Side chains at the interface between a minibinder and a GreA/GreB domain protein

The target is a transcription elongation factor GreA/GreB C-terminal domain-containing protein from Fictibacillus: MTQETVLLTNEGTRRLKHELKSLIDEKEACTVEEKGQFLDKRIKQLEHVLLHARILSNQKEPGHTAEVGSTITLLELEFQDEMTYTIVHPFEADPREFKIASDSPVAKAVLGKPLNSKIYISLPGGQISYEIINIQNCKR

The starting design is a helical minibinder of 91 residues: MRVENLSEEEKQEWIELYRGDVEALILHIFIKIGKRKFGLSDEEIEEFFTEFIGEVGEELLRIFEEVGWREFIEKVIEYIEKFLKRVVKRR

Predicted complex (target, then binder):
């Protein structure tokens, strides 16, 4: 197992490949040296991630423990409202699709926890209380 | 980790990590209100949410850092309803 293996969804991999092409096109049109250096760094990051990617299955199955690729349903305990998130690599996070980065506060609190765990996230004025009520993991 | 115990640079990094979680939460509420009270389509949700979060997103993130959970949710609902009343009438 390499230290650099990156877990990506199929959709995330496709999106990152499109982003990489767009950045390369933008770099070729760029005449500003500082912006060109920024684009080079981003291009190299994406190339590295894609080179070391292992693609997670699109098929899901019930799971017991939250992991990268999991789709989880959280019950917020004060308002009794359910929220569903998919935990993904930071490069494919997209709040608009309810895909949260594996290093976000919510994801960090949930990763490694079993079904029915109670999760507490601290705020300056109190805390948010969730219960994990469903876990769907990527098939092997 | 508590926000008030962090350097300014550490606070900025912490806020950026929370930004995605908070935006997803706000979108969840926006979809519920937009569909249930205003009958919005998925396309209208996407368009209006982009305008909404551009208009008040930074303010809501700051409020998230300053107030308790109940007050934050109440503010989010208030801001969403006020915004949607305005933009739906515009159409």
């Amino acid at each position: 197992m390499t230290q650099e293996t990156v877990l990506l969804t199929n959709e995330g991999t496709r999106r990152l490949k499109h982003e990489l092409k767009s950045l390369i096109d933008e770099k070729e049109a760029c005449t500003v040296e500082e912006k060109g250096q920024f684009l080079d760094k981003r291009i190299k990051q994406l190339e590295h991630v894609l080179l070391h990617a292992r693609i997670l299955s699109n098929q899901k199955e019930p799971g017991h423990t939250a992991e990268v690729g999991s789709t989880i349903t959280l019950l917020e305990l004060e308002f009794q409202d359910e929220m569903t998130y998919t935990i993904v690599h930071p490069f494919e996070a997209d709040p608009r699709e309810f895909k949260i980065a594996s290093d976000s506060p919510v994801a960090k609190a949930v990763l490694g926890k079993p079904l029915n765990s109670k999760i507490y996230i601290s705020l300056p004025g109190g805390q948010i209380s969730y219960e994990i009520i469903n876990i769907q993991n990527c098939k092997r | 980790m508590r926000v008030e115990n962090l350097s300014e640079e550490e606070k900025q990094e912490w806020i950026e990590l929370y930004r995605g979680d908070v935006e997803a939460l706000i979108l969840h509420i926006f979809i519920k209100i937009g569909k249930r009270k205003f009958g919005l389509s998925d396309e209208e949700i996407e368009e209006f949410f982009t305008e909404f979060i551009g208009e008040v997103g930074e303010e809501l993130l700051r409020i998230f850092e300053e107030v308790g959970w109940r007050e934050f949710i109440e503010k989010v609902i208030e801001y969403i309803e006020k915004f949607l009343k305005r933009v739906v009438k515009r159409r």

The target site combines hydrophobic side chains (F79, M83, P95, F98, P105, V106, I121, L123, P124 and I128) with the acidic E76, E78 and D81, the polar S104 and the basic R96. Every structure and binding outcome here comes from computation rather than experiment. Each round alters the baseline, the best design so far. Changes are always in the binder, and all residues mentioned from number 76 upward belong to the target.

Round 1 tries L27V/R70N. Binder L27 rests against target R96 and F98, while R70 touches F79 and forms a salt bridge with E78. The variant ranks far lower, and no reliable bound arrangement emerges. Shorter reach and the lost charge are plausible causes, but the changes cannot be separated.

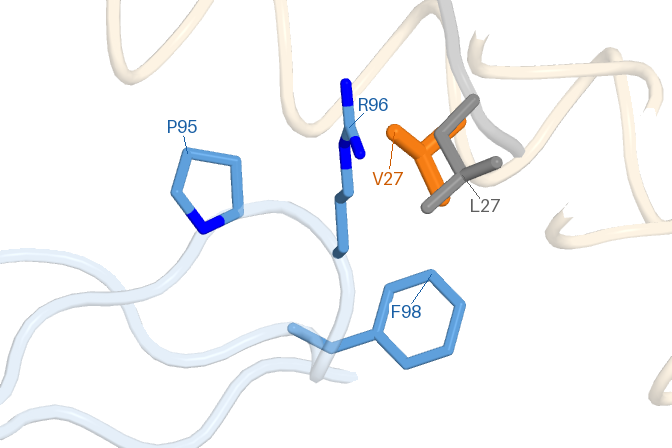
L27V near target P95, R96 and F98, with the old side chain gray, the new one orange and target residues blue. Only one of the repeated predictions is pictured each time, with dashes for its possible hydrogen bonds; a bond that most other predictions lack is treated as absent in the text.

Round 2 makes D21T/H28N in helix 1. Binder D21 hydrogen-bonds to target S104 and the V106 backbone; H28 bonds to D81 and the E82 backbone while touching M83 and F98. Predicted affinity falls. T21 merely touches V106, and N28 loses the D81 bond, so the missing hydrogen bonds probably account for the drop.

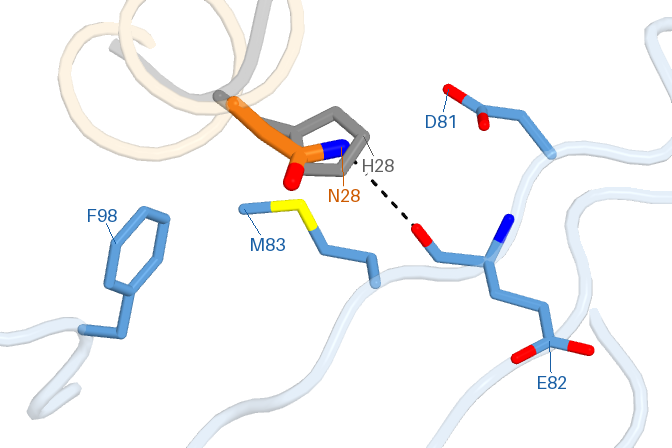
H28N beside target D81, E82, M83 and F98.

Round 3 tests E4K/L25P. Binder E4 sits in a loop without a lasting target contact, and L25 lies against target M83. The pair is predicted to destabilize the complex. K4 stays free and P25 still meets M83, so the cost may lie in helix 1 itself, where proline cannot donate a backbone hydrogen bond.

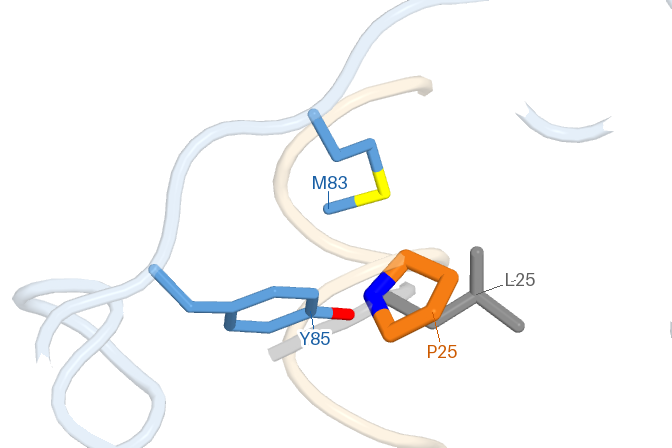
L25P near target M83 and Y85.

Round 4 combines E4Q/L27F/H28S/R70F, replacing the free loop residue and the binder's partners for target R96, D81 and E78, respectively. It ranks lower. F27 keeps the leucine's contacts, but S28 loses its hydrogen bonds and F70 touches only F79. The remaining packing apparently cannot make up for those polar interactions.

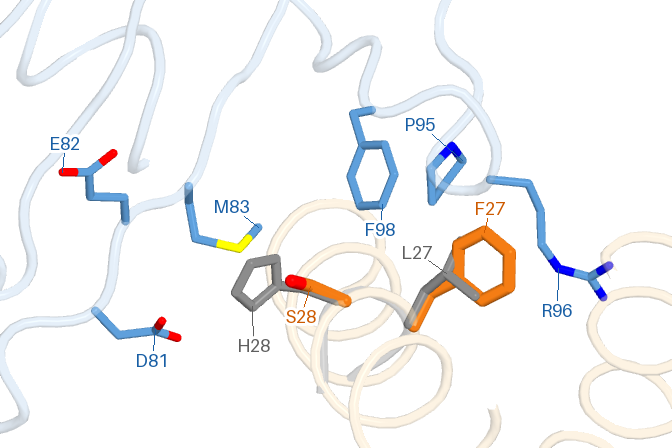
H28S and L27F among target D81, M83, R96 and F98.

Round 5 brings H28Y/F49E. Binder H28 bonds to target D81 and E82, and F49, on helix 2, leans against R96. Predicted affinity falls sharply, with no dependable placement of the binder to explain why. Offering an acid to a nearby arginine evidently does not guarantee a gain.

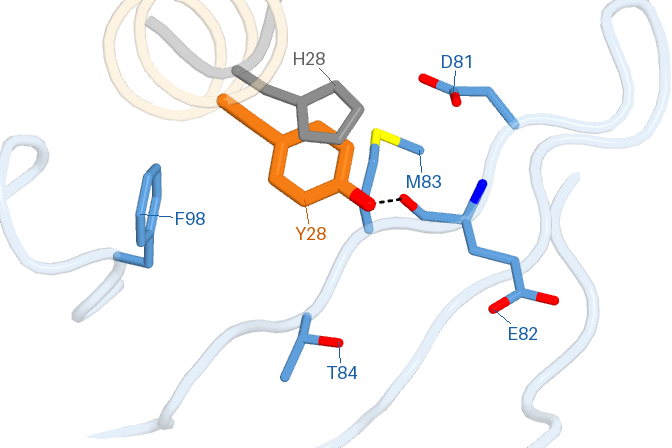
H28Y with target D81, E82, M83 and F98.

Round 6 tries D21Y/L27D/K32Y/V67E. Binder D21 bonds to target S104 and V106, L27 touches R96 and F98, K32 pairs with D81, and V67 grazes G125. The set is predicted to be very harmful, and the binder's position becomes uncertain. Replacing a hydrogen-bonding anchor, a hydrophobic contact and a salt bridge together is probably too much.

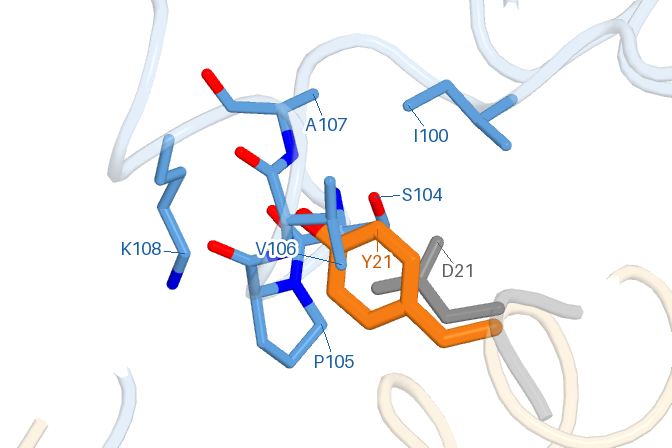
D21Y, overlaid on the earlier design's pose, near target S104, P105 and V106.

Round 7 makes E23I/W69F. Binder E23 lies against target P95, while W69, on helix 3, hydrogen-bonds to E76 and touches L123 and I128. Predicted affinity rises, and both changes enter the baseline. I23 retains P95; F69 meets E76, F79 and I128, and its backbone bonds to that of G125. Isoleucine may suit the nonpolar proline ring better than glutamate does, though neither change is tested alone.

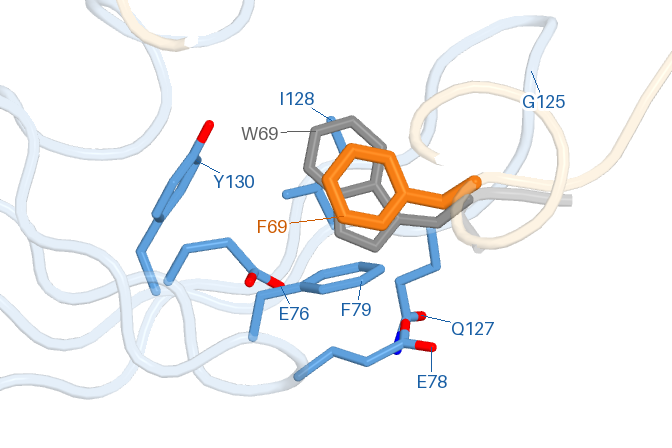
W69F among target E76, F79, G125 and I128.

Round 8 tests M1G/Y18F/E65V/F69W. In this baseline, binder M1 is free, Y18 touches target P105 and P124, E65 touches P124, and F69 meets E76, F79 and I128. The set is predicted to stabilize the complex and is carried forward. F18 contacts P105, I121 and L123, W69 regains its E76 bond and L123, and V65 only brushes P124. Phenylalanine may fit that hydrophobic patch better without tyrosine's hydroxyl, but the credit belongs to the whole set.

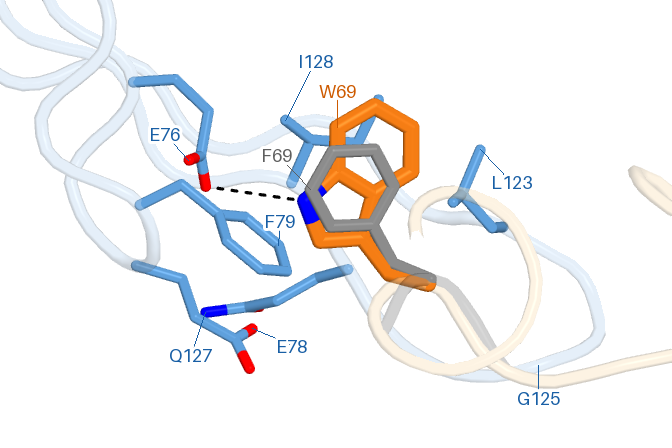
F69W among target E76, L123 and I128.

Round 9 combines L27E/H28Y/F49S/T50F. Binder L27, F49 and T50 surround target R96, with T50 hydrogen-bonding to it, while H28 bonds to D81 and E82. The rank is about the same, so the baseline stays. E27 forms a salt bridge with R96, S49 bonds to it and F50 lies against it; Y28 keeps the histidine's bonds. Positions 49 and 50 have traded roles, which may explain the tolerance. H28Y, also present in round 5, can thus be accommodated in some settings.

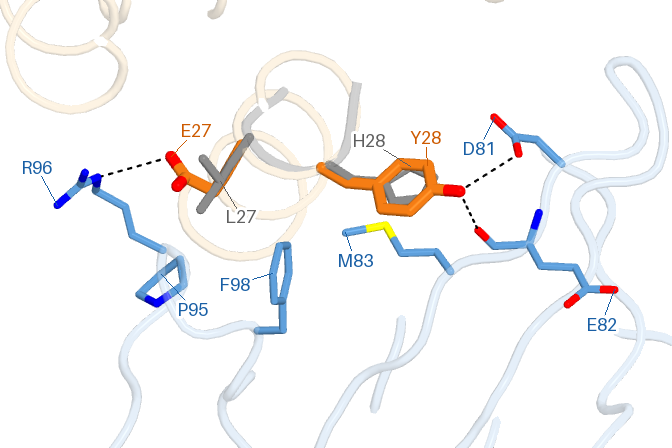
H28Y and L27E near target D81, E82, R96 and F98.

Round 10 tries G57F/E74Y, at binder positions in helices 2 and 3 that make no persistent target contact. The pair is predicted to be harmless but is not kept. Y74 reaches target F79 while F57 stays clear, so an added contact need not bring a gain.

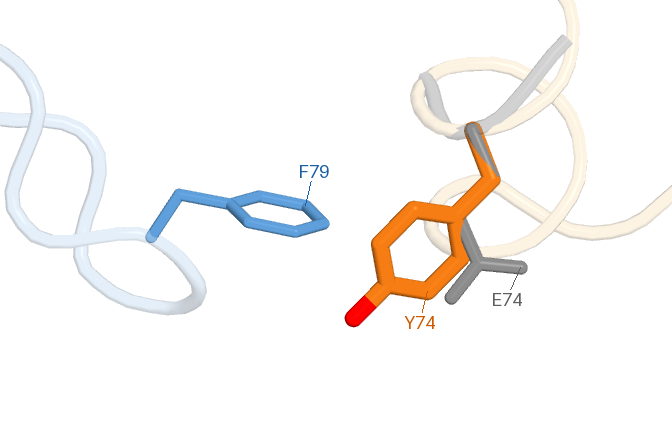
E74Y beside target F79.

Round 11 makes D21M/H28K/E46V/W69V. Binder D21, H28 and W69 hydrogen-bond to target S104, D81 and E76, respectively, and E46 skims R96. This is predicted to destabilize the complex severely, leaving no trustworthy model of the contacts. Disturbing widely spaced anchors at once is the likely cause.

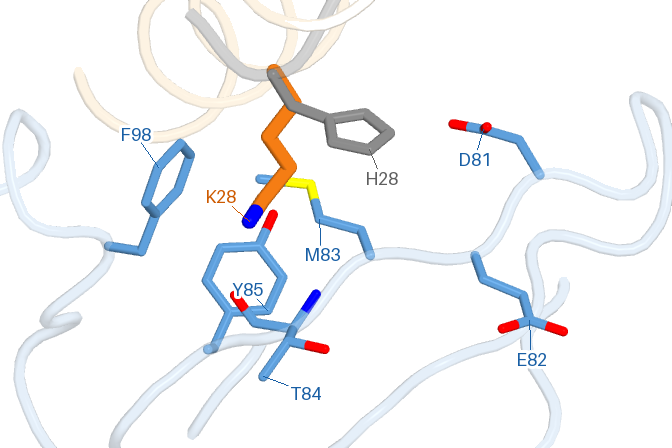
H28K, overlaid on the earlier design's pose, near target D81, E82, M83 and F98.

Round 12 tests L17A/E46N/F49L/F64L. Binder L17 touches target P105, F49 and marginally E46 touch R96, and F64 covers L123. The design ranks lower. A17 still meets P105, but N46 and L49 lose R96, and L64 hardly reaches L123. Thinner packing from helix 2 probably contributes.

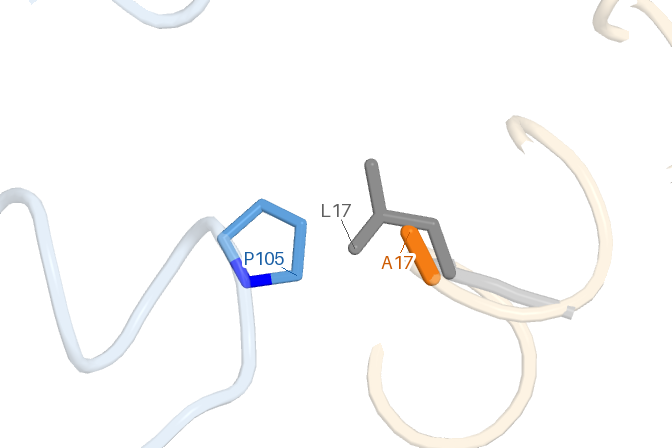
L17A beside target P105.

Round 13 brings F18I/A24S/L25W/H28Y, all in helix 1. Binder F18 spans target P105, I121 and L123, A24 touches P95, L25 touches M83, and H28 bonds to D81 and E82. Predicted affinity falls. S24 gains a hydrogen bond to the P95 backbone and W25 bonds to Y85 and Y130, but I18 keeps only P105 and Y28 lacks the histidine's bonds. The losses seem to outweigh the additions.

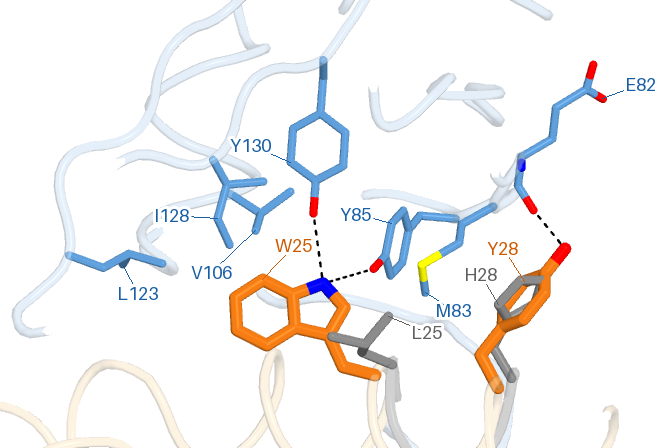
H28Y and L25W near target E82, M83, Y85 and Y130.

Round 14 tries L17V/K32M. Binder L17 rests on target P105, and K32 forms a salt bridge with D81. Predicted affinity holds roughly level, and the baseline stands. V17 retains P105 while M32 only grazes D81, suggesting that this salt bridge is dispensable.

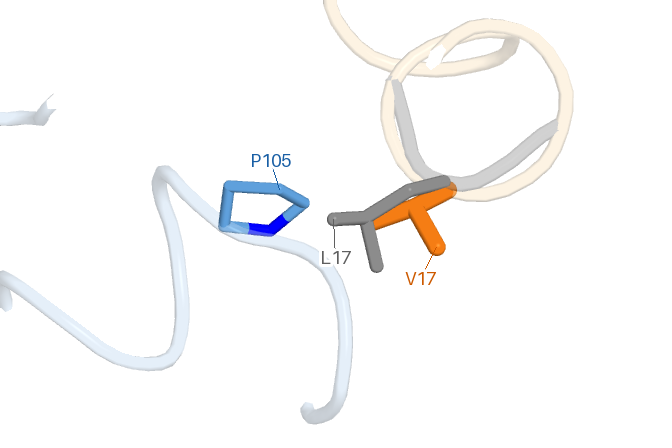
L17V beside target P105.

Round 15 combines L17F/F64Y/V67N/W69L. Binder L17 touches target P105, F64 touches L123, V67 brushes G125, and W69 engages E76, L123 and I128. The variant ranks alongside the baseline without replacing it. F17 and N67 keep similar contacts, Y64 adds I128, and L69 meets E76, F79 and I128 without a hydrogen bond. Redistributed packing may compensate for the missing tryptophan.

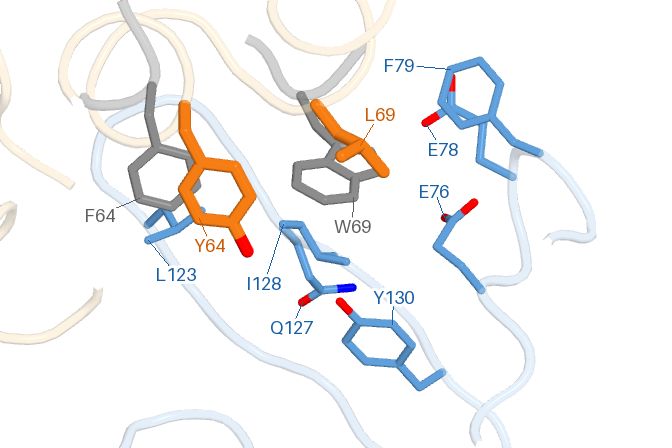
W69L and F64Y among target E76, F79, L123 and I128.

Round 16 makes L17Y/G20D/L25I/T50W. Binder L17 and L25 touch target P105 and M83, respectively, G20 is just within reach of P95, and T50 bonds to R96. The set is predicted to be harmless, and the baseline is retained. Y17 and I25 keep their partners, D20 contacts P95, and W50 settles against R96 as F49 lets go. One aromatic side chain appears to stand in for another.

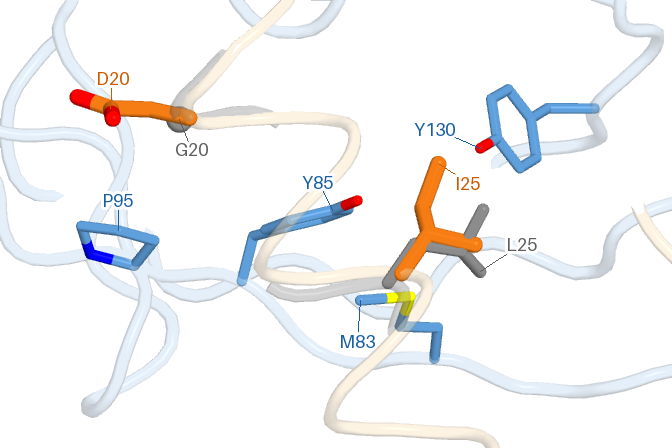
L25I and G20D near target M83, Y85 and P95.

Round 17 tests F18W/L27M/F49Y/I73Y. Binder F18 occupies the patch around target I121, L27 touches R96 and F98, F49 touches R96, and I73 touches F79. Predicted affinity barely moves, and nothing is carried forward. W18 adds V106 and I128, Y73 bonds to D81, Y49 keeps R96, and M27 keeps only F98. The contacts do not show why broader coverage brings no gain.

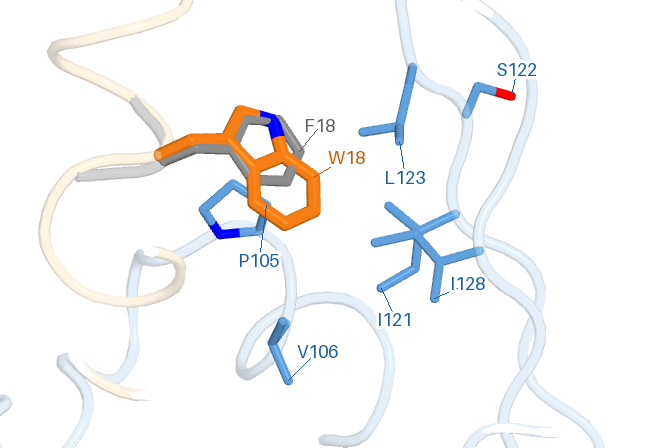
F18W among target P105, V106, I121, L123 and I128.

Round 18 tries W14N/R70M. Binder W14 lies over target L123 and P124, and R70 pairs with E78 while touching F79. The design ranks about level, leaving the baseline in place. N14 retains only P124, and M70 still touches E78 and F79. Compared with asparagine and phenylalanine in earlier rounds, methionine hints that a long, flexible chain matters more here than charge.

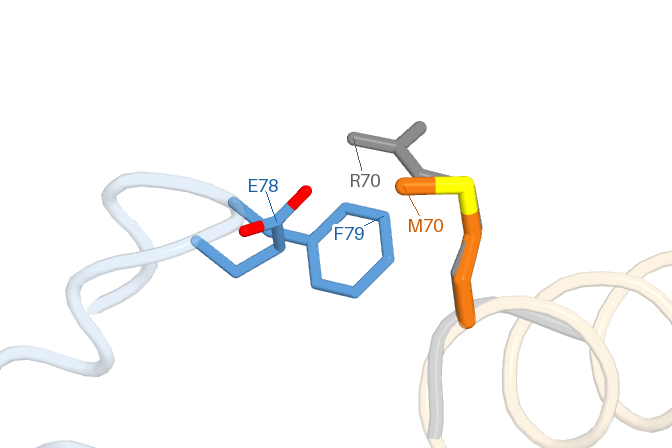
R70M beside target E78 and F79.

Round 19 makes R2F/V3L/F38Y/W69F. Binder R2 and F38 have no regular target partner, V3 touches target P124, and W69 engages E76, L123 and I128. Predicted affinity is essentially unchanged, and the set is not adopted. L3 adds G125, while F69 gains F79 but gives up L123 and the E76 bond. Either ring seems acceptable at position 69, which cautions against crediting it for round 7 or 8.

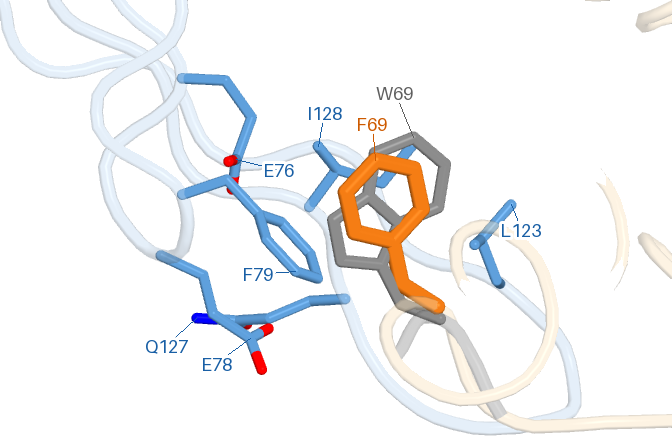
W69F among target E76, F79, L123 and I128.

The best design is the baseline from round 8, which carries M1G/Y18F/E23I/E65V, has a confidently modelled interface and ranks far higher than the start: GRVENLSEEEKQEWIELFRGDVIALILHIFIKIGKRKFGLSDEEIEEFFTEFIGEVGEELLRIFVEVGWREFIEKVIEYIEKFLKRVVKRR

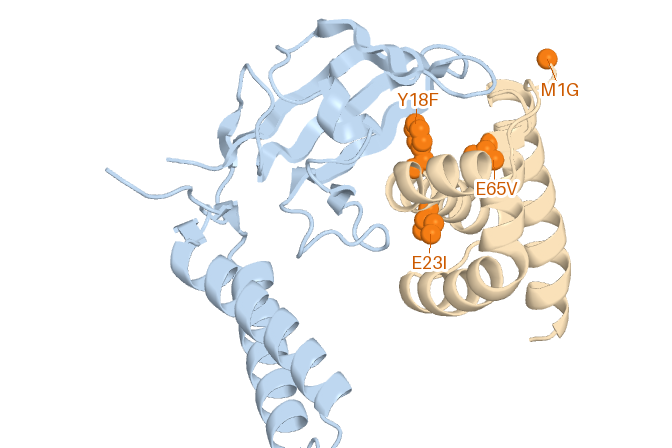
The whole final complex, with the target pale blue, the binder pale orange and side chains that differ from the start as orange spheres.

Since every round bundles changes, the preferences of single positions are inferences. Along binder helix 1, the predictions favor aspartate at 21 for target S104 and the V106 backbone, and histidine at 28 for D81 and the E82 backbone. Every variant replacing D21 ranks lower, and the only H28 replacement that holds level preserves its hydrogen bonds. Around these anchors, they favor nonpolar packing: phenylalanine or tryptophan at 18 against P105, I121 and L123, isoleucine at 23 against P95, leucine or isoleucine at 25 against M83, and leucine or a longer flexible chain at 27 against F98.

On binder helices 2 and 3, the predictions favor an aromatic ring at 49 or 50 against target R96, another at 64 against L123, a sizeable hydrophobic residue at 69 against I128, and a long chain at 70 across E78 and F79. Binder position 17 is permissive, and the salt bridges from 32 and 70 each appear optional. The changes to avoid are those seen in lower-ranking designs: proline within helix 1, short side chains at 27, 69 or 70, trimmed aromatic packing and, above all, loss of the hydrogen bonds made by D21 and H28.